# Fitting a minibinder to a DUF2384 domain-containing protein

A lone tryptophan marks the binding site on the target, a DUF2384 domain-containing protein. The site is mostly helical and mixes hydrophobic side chains with acidic and basic ones. The binder is a 66-residue miniprotein.

Target sequence: MKPDLANQTSEDRRLVTDVVYQASRALGLTNQELADVLGLSRRSVERMKGGRFQLDPAKKEWELALYIIRLFRSLDAICAGDEEVVRQWMRNPNDDLADAPKARIRSIEGLISTLQYVDSSRAVA

Starting binder sequence: MSKKEELREAKKKLAEIIERLEEEGAPEEVLEEARSILDSIDEDSPSFRDIILVKYFLIYFRIKRQ

The predicted pose of the binder on its target:
């Protein structure tokens, strides 16, 4: 048995769970909206900030959380670190996405499309 | 844990990982992004954005790299 690996996994769960919760605040998502994106209940999301719920790396919620975190990083970069511009981008209708990004990301397809859209904007140099 | 303390701990962990990866040959573009974030942070005026960004790179290097 490898106790270092088990300890590493527990630390990683805490890290990803804390970061996705914090990123959701920066993106302007409510607890219910984050729950919808992750496929979780609002209660589970509410328990993230207190450490009483952590994402499970074996479940889709884990991969969805990593996508949300990457979305924040990419959006922060194109918005030059302006937190209000990030929130405005998330809530304002976007013709290229056919909806406001915060609504688009509620489906897996929409989350991936939104992430790819933002990532392609960073790659243009 | 205060924002200042959380940021300092996260920065320390990221700096240690960057030092190791420079010896192991990680993608230089991502290392430069991480170093730029570390250089931009004012620990005396911590923000949640700073914490999220530092921890994003911790996730990238620890989880995506295995």
């Amino acid at each position: 048995m490898k106790p270092d690996l088990a300890n590493q996994t527990s630390e990683d769960r805490r890290l990803v769970t804390d970061v996705v919760y914090q990123a959701s605040r920066a993106l302007g998502l409510t607890n219910q909206e984050l729950a919808d994106v992750l496929g979780l209940s609002r209660r589970s999301v509410e328990r993230m900030k207190g450490g009483r719920f952590q994402l499970d790396p074996a479940k889709k919620e884990w991969e969805l959380a990593l996508y949300i975190i990457r979305l924040f990083r990419s959006l922060d970069a194109i918005c030059a670190g302006d937190e209000e511009v990030v929130r405005q981008w998330m809530r304002n209708p976007n013709d290229d996405l056919a909806d406001a990004p915060k609504a688009r990301i509620r489906s897996i397809e929409g989350l991936i499309s939104t992430l790819q859209y933002v990532d392609s904007s960073r790659a243009v140099a | 844990m205060s924002k200042k303390e959380e940021l300092r701990e996260a920065k320390k962990k990221l700096a240690e990982i960057i030092e190791r990866l420079e010896e192991e040959g990680a993608p230089e573009e991502v290392l430069e992004e991480a170093r730029s974030i570390l250089d931009s942070i004012d620990e005396d005026s911590p923000s949640f954005r700073d914490i999220i960004l530092v921890k994003y790179f911790l996730i990238y290097f620890r989880i995506k790299r295995q």

All structures and binding effects here are computed, and only experiments could confirm them. Each design mutates the binder and is compared with the template, the best design so far. Mutations lie in the binder's third helix unless noted.

## Design 1

Does I51F improve binding to the target?

Prediction: No, it makes binding much worse. Binder Ile51 only grazes target Gln22, and phenylalanine finds no lasting contact. Its neighbour Ile52 also loses target Ala23, suggesting that the bulky ring disturbs nearby packing.

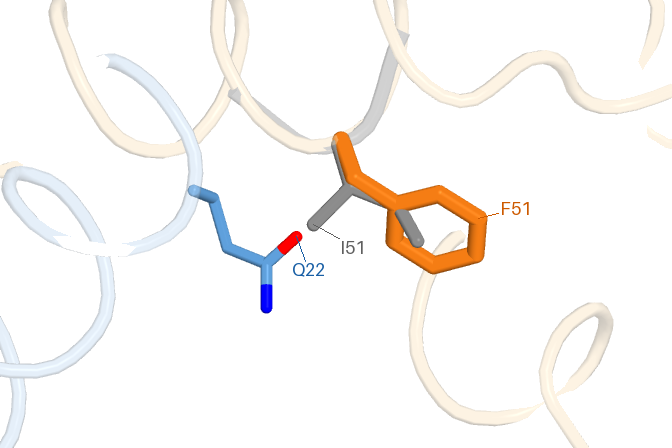
I51F beside target Gln22, with the old side chain in gray, the new one in orange and target residues in blue. In every panel, a dashed line is a polar contact in that particular model; the text counts only contacts that most of the models share.

## Design 2

Is the R49H/Y56F variant better, worse or tied with the template?

Prediction: Far worse. In the template, binder Arg49 forms a salt bridge with target Asp76 and lies against Gly81 and Glu83, while binder Tyr56 rests on target Ile69 and Arg73. The mutations remove a dependable positive charge and a hydroxyl. No reliable bound structure emerges, so their effects cannot be separated.

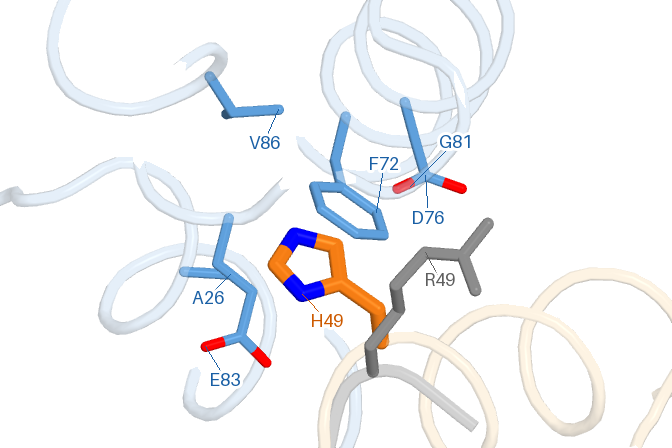
R49H with target Phe72, Asp76, Gly81 and Glu83.

## Design 3

True or false: E33K/R49K weakens binding.

Prediction: True, it becomes much weaker. Binder Glu33, in the second helix, normally pairs with target Arg73 and Arg122, so lysine would put a positive charge beside them. Lys49 keeps its charge but lacks arginine's broad hydrogen-bonding tip for target Asp76. Either could hurt, but the binder's placement is too uncertain to tell.

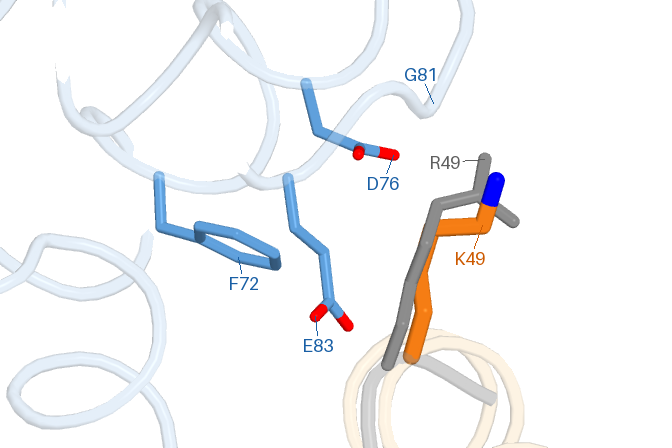
R49K with target Phe72, Asp76, Gly81 and Glu83.

## Design 4

How does R49H alone fare against the template?

Prediction: It fares far worse. Binder His49 touches target Phe72, Glu83 and Val86, and binder Ile59 gains target Ile69. However, the salt bridge to target Asp76 becomes just a hydrogen bond. A short, mostly neutral histidine appears to be a poor substitute for arginine beside this acid.

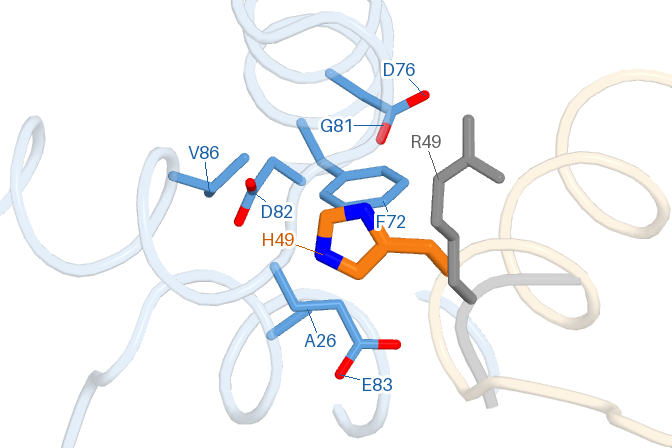
R49H with target Phe72, Asp76, Glu83 and Val86.

## Design 5

Could R62K boost affinity for the target?

Prediction: No, binding likely stays about level. Like arginine, lysine at binder position 62 forms salt bridges with target Glu11 and Asp12. This acidic patch seems to accept either long, positive side chain. The template keeps Arg62.

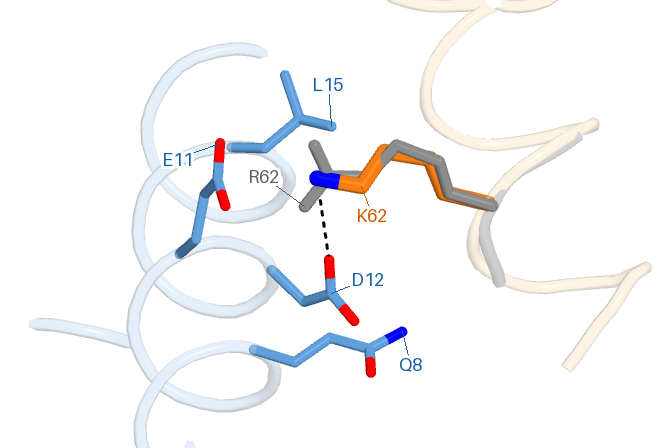
R62K with target Glu11 and Asp12.

## Design 6

Does Y56R improve binding?

Prediction: No, it makes binding much worse. Binder Tyr56 lays its ring against target Ile69 and Arg73, and with arginine there the complex cannot be modelled with confidence. Losing the aromatic surface and adding a positive charge near Arg73 are plausible causes.

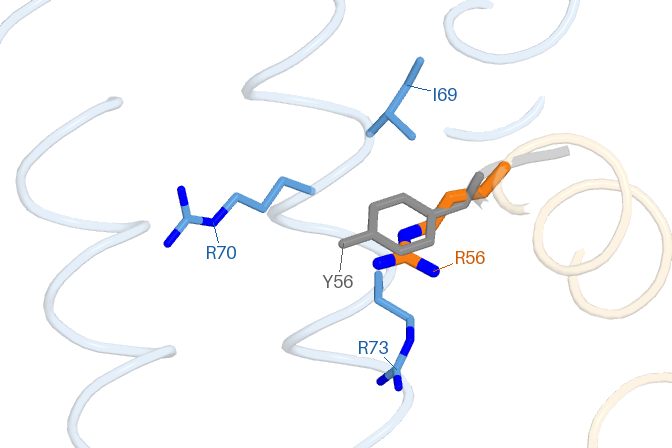
Y56R with target Ile69, Arg70 and Arg73.

## Design 7

Which label fits I37F/I59V: better, worse or tie?

Prediction: Better. Binder position 37, in the second helix, has no stable target contact with either residue. The smaller Val59 keeps target Leu15 and Val16 but lets go of Val19, while binder Leu58 gains Leu15. Binder Arg49 and Leu53 lose their packing on target Glu83 and Asp76, respectively. These shifts do not clearly explain the gain, and neither mutation can be credited alone. Both enter the template.

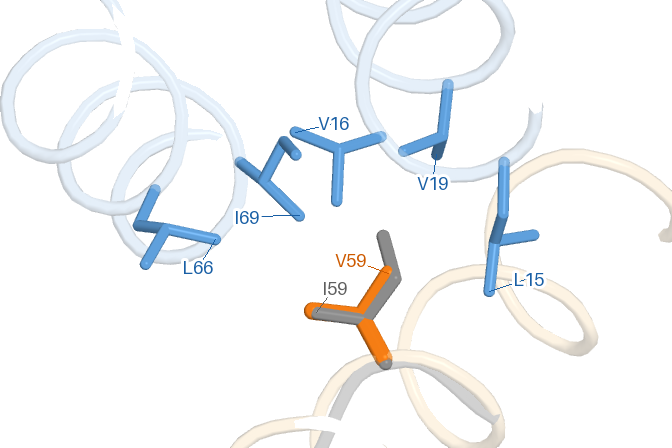
I59V with target Leu15, Val16 and Val19.

## Design 8

True or false: I52L/K55L/I63V makes a weaker binder.

Prediction: True, much weaker. Binder Leu52 keeps isoleucine's contacts with target Gln22, Ala23 and Phe72. Leu55 still touches target Leu15 and Val19, and Val63 stays on target Trp62 while trading Asp12 for Leu66. Binder Phe48 and Val59 gain packing, but binder Glu6 loses its hydrogen bond to target Gln22. The contacts hardly account for so large a drop, though removing lysine's charge near target Asp18 may contribute.

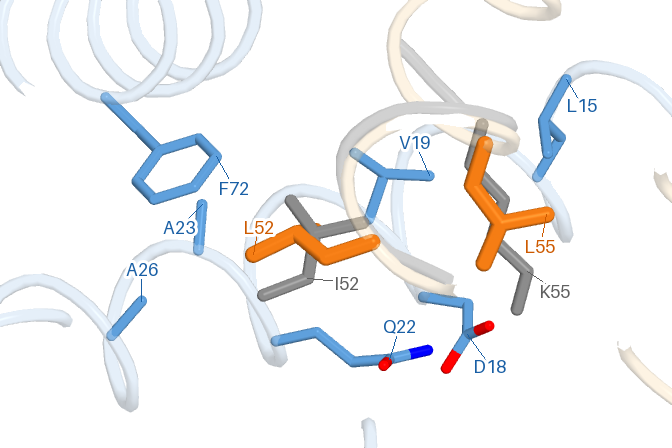
I52L and K55L with target Leu15, Asp18, Val19, Gln22 and Phe72.

## Design 9

How does E6D/E33D/F57Y compare with the template?

Prediction: It fares worse. In the binder's first helix, Asp6 gives up glutamate's hydrogen bond to target Gln22 and sits near Asp18, a like charge. The shorter Asp33 still pairs with target Arg73, and Tyr57 hydrogen-bonds to that arginine, which phenylalanine only brushed. Binder Lys55 also gains a salt bridge to target Asp18. The change at position 6 may outweigh these gains, but it is not isolated.

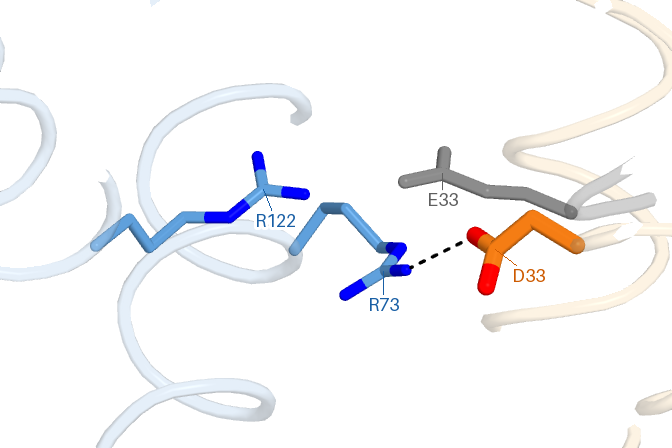
E33D with target Arg73 and Arg122.

## Design 10

Could F48R/I63V/K64I raise affinity?

Prediction: Yes, it likely strengthens binding. Binder positions 48 and 64 previously have no firm target contact. Now Arg48 pairs with target Glu83 and touches Arg25, though it lies near the like-charged Arg87, and Ile64 packs against target Leu66 and Arg70. Val63 adds target Leu66 to Asp12 and Trp62.

Elsewhere, binder Val59 reaches target Val19, and binder Lys55 pairs with target Asp18, which binder Glu6 also approaches unfavorably. Broader hydrophobic packing may explain the gain, and all three mutations join the template.

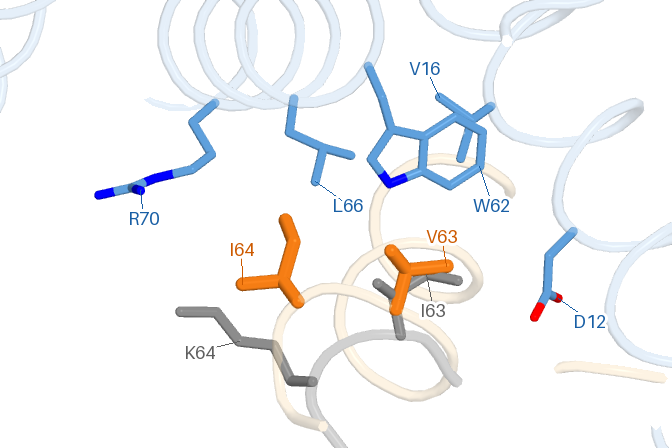
I63V and K64I with target Asp12, Trp62, Leu66 and Arg70.

## Design 11

Does I52L on its own improve binding?

Prediction: Yes. Binder Leu52 keeps target Gln22, Ala23 and Phe72 and now reaches Val19, while binder Val63 gains target Val16. Leucine branches farther from the backbone than isoleucine, which may suit this hydrophobic patch. Binder Arg48 loses its contacts, both favorable and repulsive, so its salt bridge seems dispensable.

The same mutation appears in design 8 without reaching Val19, so its fit probably depends on its neighbours. Leu52 enters the template.

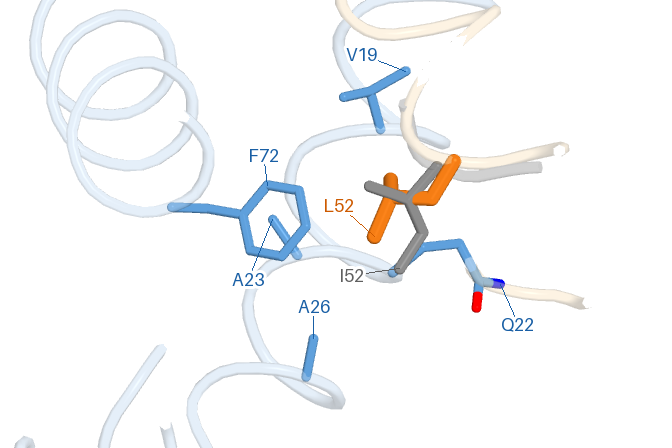
I52L with target Val19, Gln22, Ala23 and Phe72.

## Design 12

Is L52M/V59L better, worse or a tie?

Prediction: Worse. The flexible binder Met52 loses target Val19, and the larger Leu59 trades target Val16 for Ile69. Binder Arg49, Leu53 and Val63 also slip off target Gly81, Phe72 and Val16, respectively. Both new residues are hydrophobic, so shape is the likelier problem.

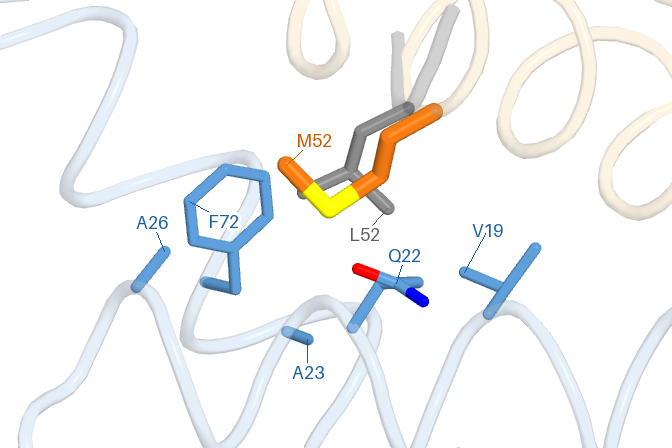
L52M with target Val19, Gln22, Ala23 and Phe72.

## Design 13

True or false: L53K/K55L/I64M weakens binding.

Prediction: True, it becomes far weaker. Binder Lys53 gives up leucine's packing on target Phe72 and puts a positive charge near Arg73. Leu55 keeps target Val19 but loses Leu15 and the salt bridge to Asp18, and binder Leu52 loses Val19. Met64 spreads from target Arg70 onto Leu66 and Ile69, apparently too little to offset the poorer charge matching.

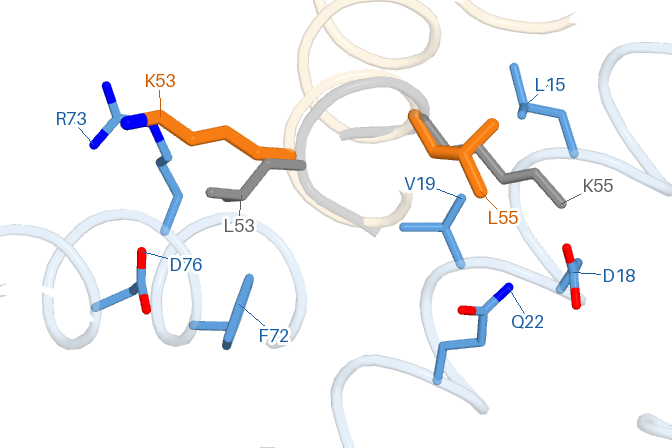
K55L and L53K with target Asp18, Val19, Phe72 and Arg73.

## Design 14

How does L52I/I64R fare against the template?

Prediction: It fares worse. Binder Ile52 misses target Val19, and Arg64 touches target Leu66 instead of the like-charged Arg70. Binder Val59 and Val63 lose target Val19 and Val16, respectively. Binder Glu6 regains target Gln22 and binder Arg48 regains target Arg25 and Glu83, but these peripheral contacts do not seem to repay the lost hydrophobic packing.

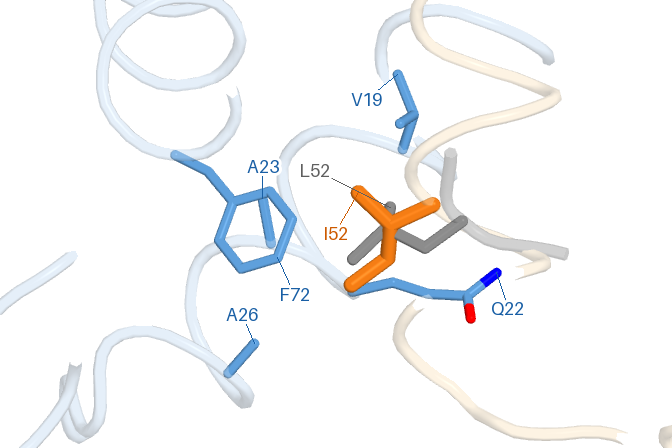
L52I with target Val19, Gln22, Ala23 and Phe72.

## Design 15

Could L52V/R62K boost affinity?

Prediction: No, it likely reduces binding. The short binder Val52 loses target Val19 and Ala23. Lys62 keeps its salt bridge to target Asp12 and touches Leu15, but drops Glu11. Binder Leu53 gains target Asp76, while binder Val63 loses target Val16. Because R62K alone is about neutral in an earlier template, valine is the likelier cause.

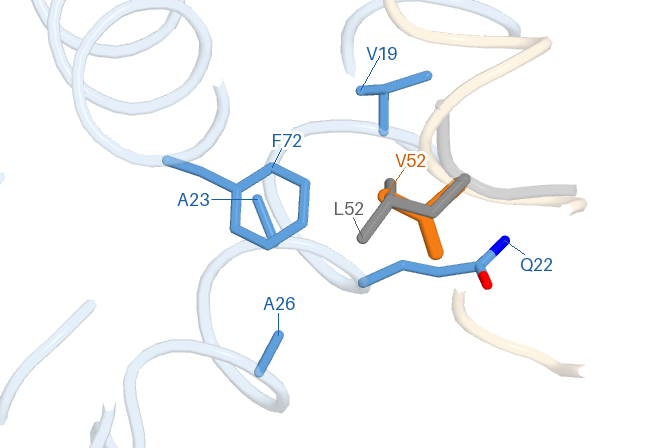
L52V with target Val19, Gln22, Ala23 and Phe72.

## Design 16

Does L52K/V59F improve binding?

Prediction: No, it makes binding much worse. Lysine brings a charge to the binder position facing target Val19, Ala23 and Phe72. Phenylalanine puts a large ring where binder Val59 fits against target Leu15, Val16 and Val19. No dependable bound arrangement results, so a buried charge and crowding remain only possible explanations.

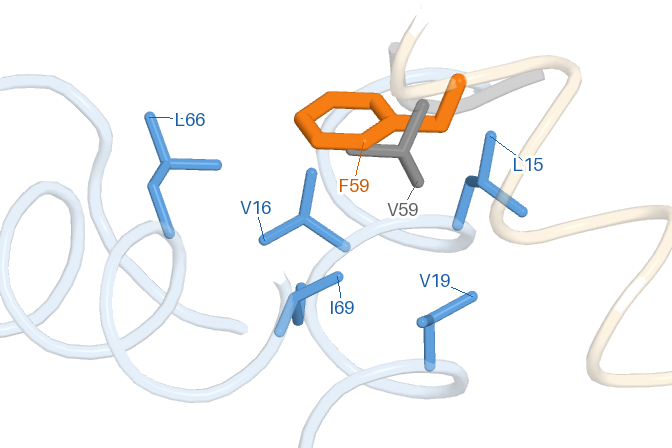
V59F with target Leu15, Val16 and Val19.

## Design 17

Which label fits L52V/L53F/L58M: better, worse or tie?

Prediction: Worse, by a wide margin. Binder Val52 again misses target Val19 and Ala23. Phe53 extends from target Phe72 to Arg73 and Asp76, and Met58 keeps leucine's contact with target Leu15. The undersized valine probably contributes, and the new ring may crowd its charged neighbours, but neither effect is isolated.

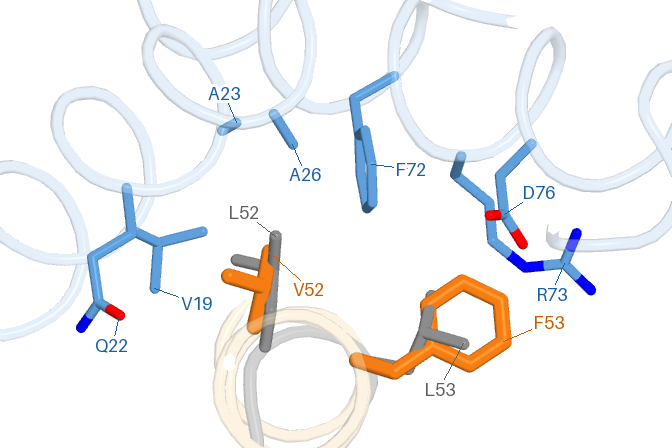
L52V and L53F with target Val19, Ala23, Phe72, Arg73 and Asp76.

## What the target wants

The best overall is design 11, carrying I37F/F48R/I52L/I59V/I63V/K64I. It is predicted to bind far better than the starting design, with a confidently modelled interface.

Final binder sequence: MSKKEELREAKKKLAEIIERLEEEGAPEEVLEEARSFLDSIDEDSPSRRDILLVKYFLVYFRVIRQ

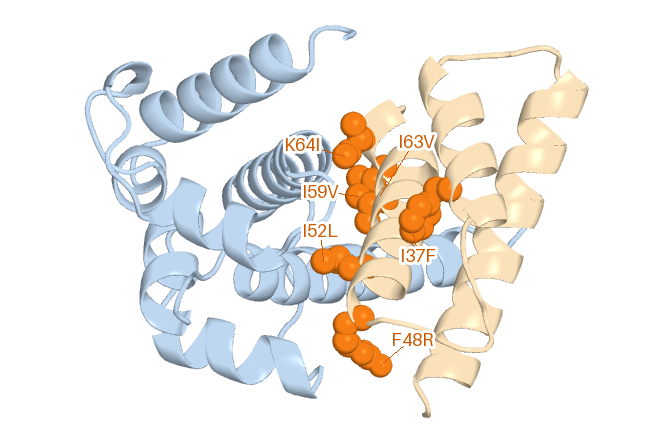
The whole final complex, with the target in pale blue, the binder in pale orange and side chains that differ from the start as orange spheres.

The predictions favor a third helix lined with closely fitting hydrophobic side chains. Binder Leu52 spans target Val19, Gln22, Ala23 and Phe72, with Leu53 also on Phe72 and the ring of Tyr56 on Ile69 and Arg73. Binder Leu58 and Val59 cover target Leu15, with Val59 extending to Val16 and Val19. Binder Val63 meets target Val16, Trp62 and Leu66, and Ile64 rests on target Arg70.

Around this strip, they favor complementary charges: binder Arg49 for target Asp76, Lys55 for Asp18, a positive residue at 62 for Glu11 and Asp12, and an acid at 33 for Arg73.

They disfavor phenylalanine at binder position 51, histidine at 49 and arginine at 56. With less certainty, because the mutations come in groups, they also disfavor lysine at 33, 52 or 53, leucine at 55, a smaller residue at 52 and extra bulk at 59.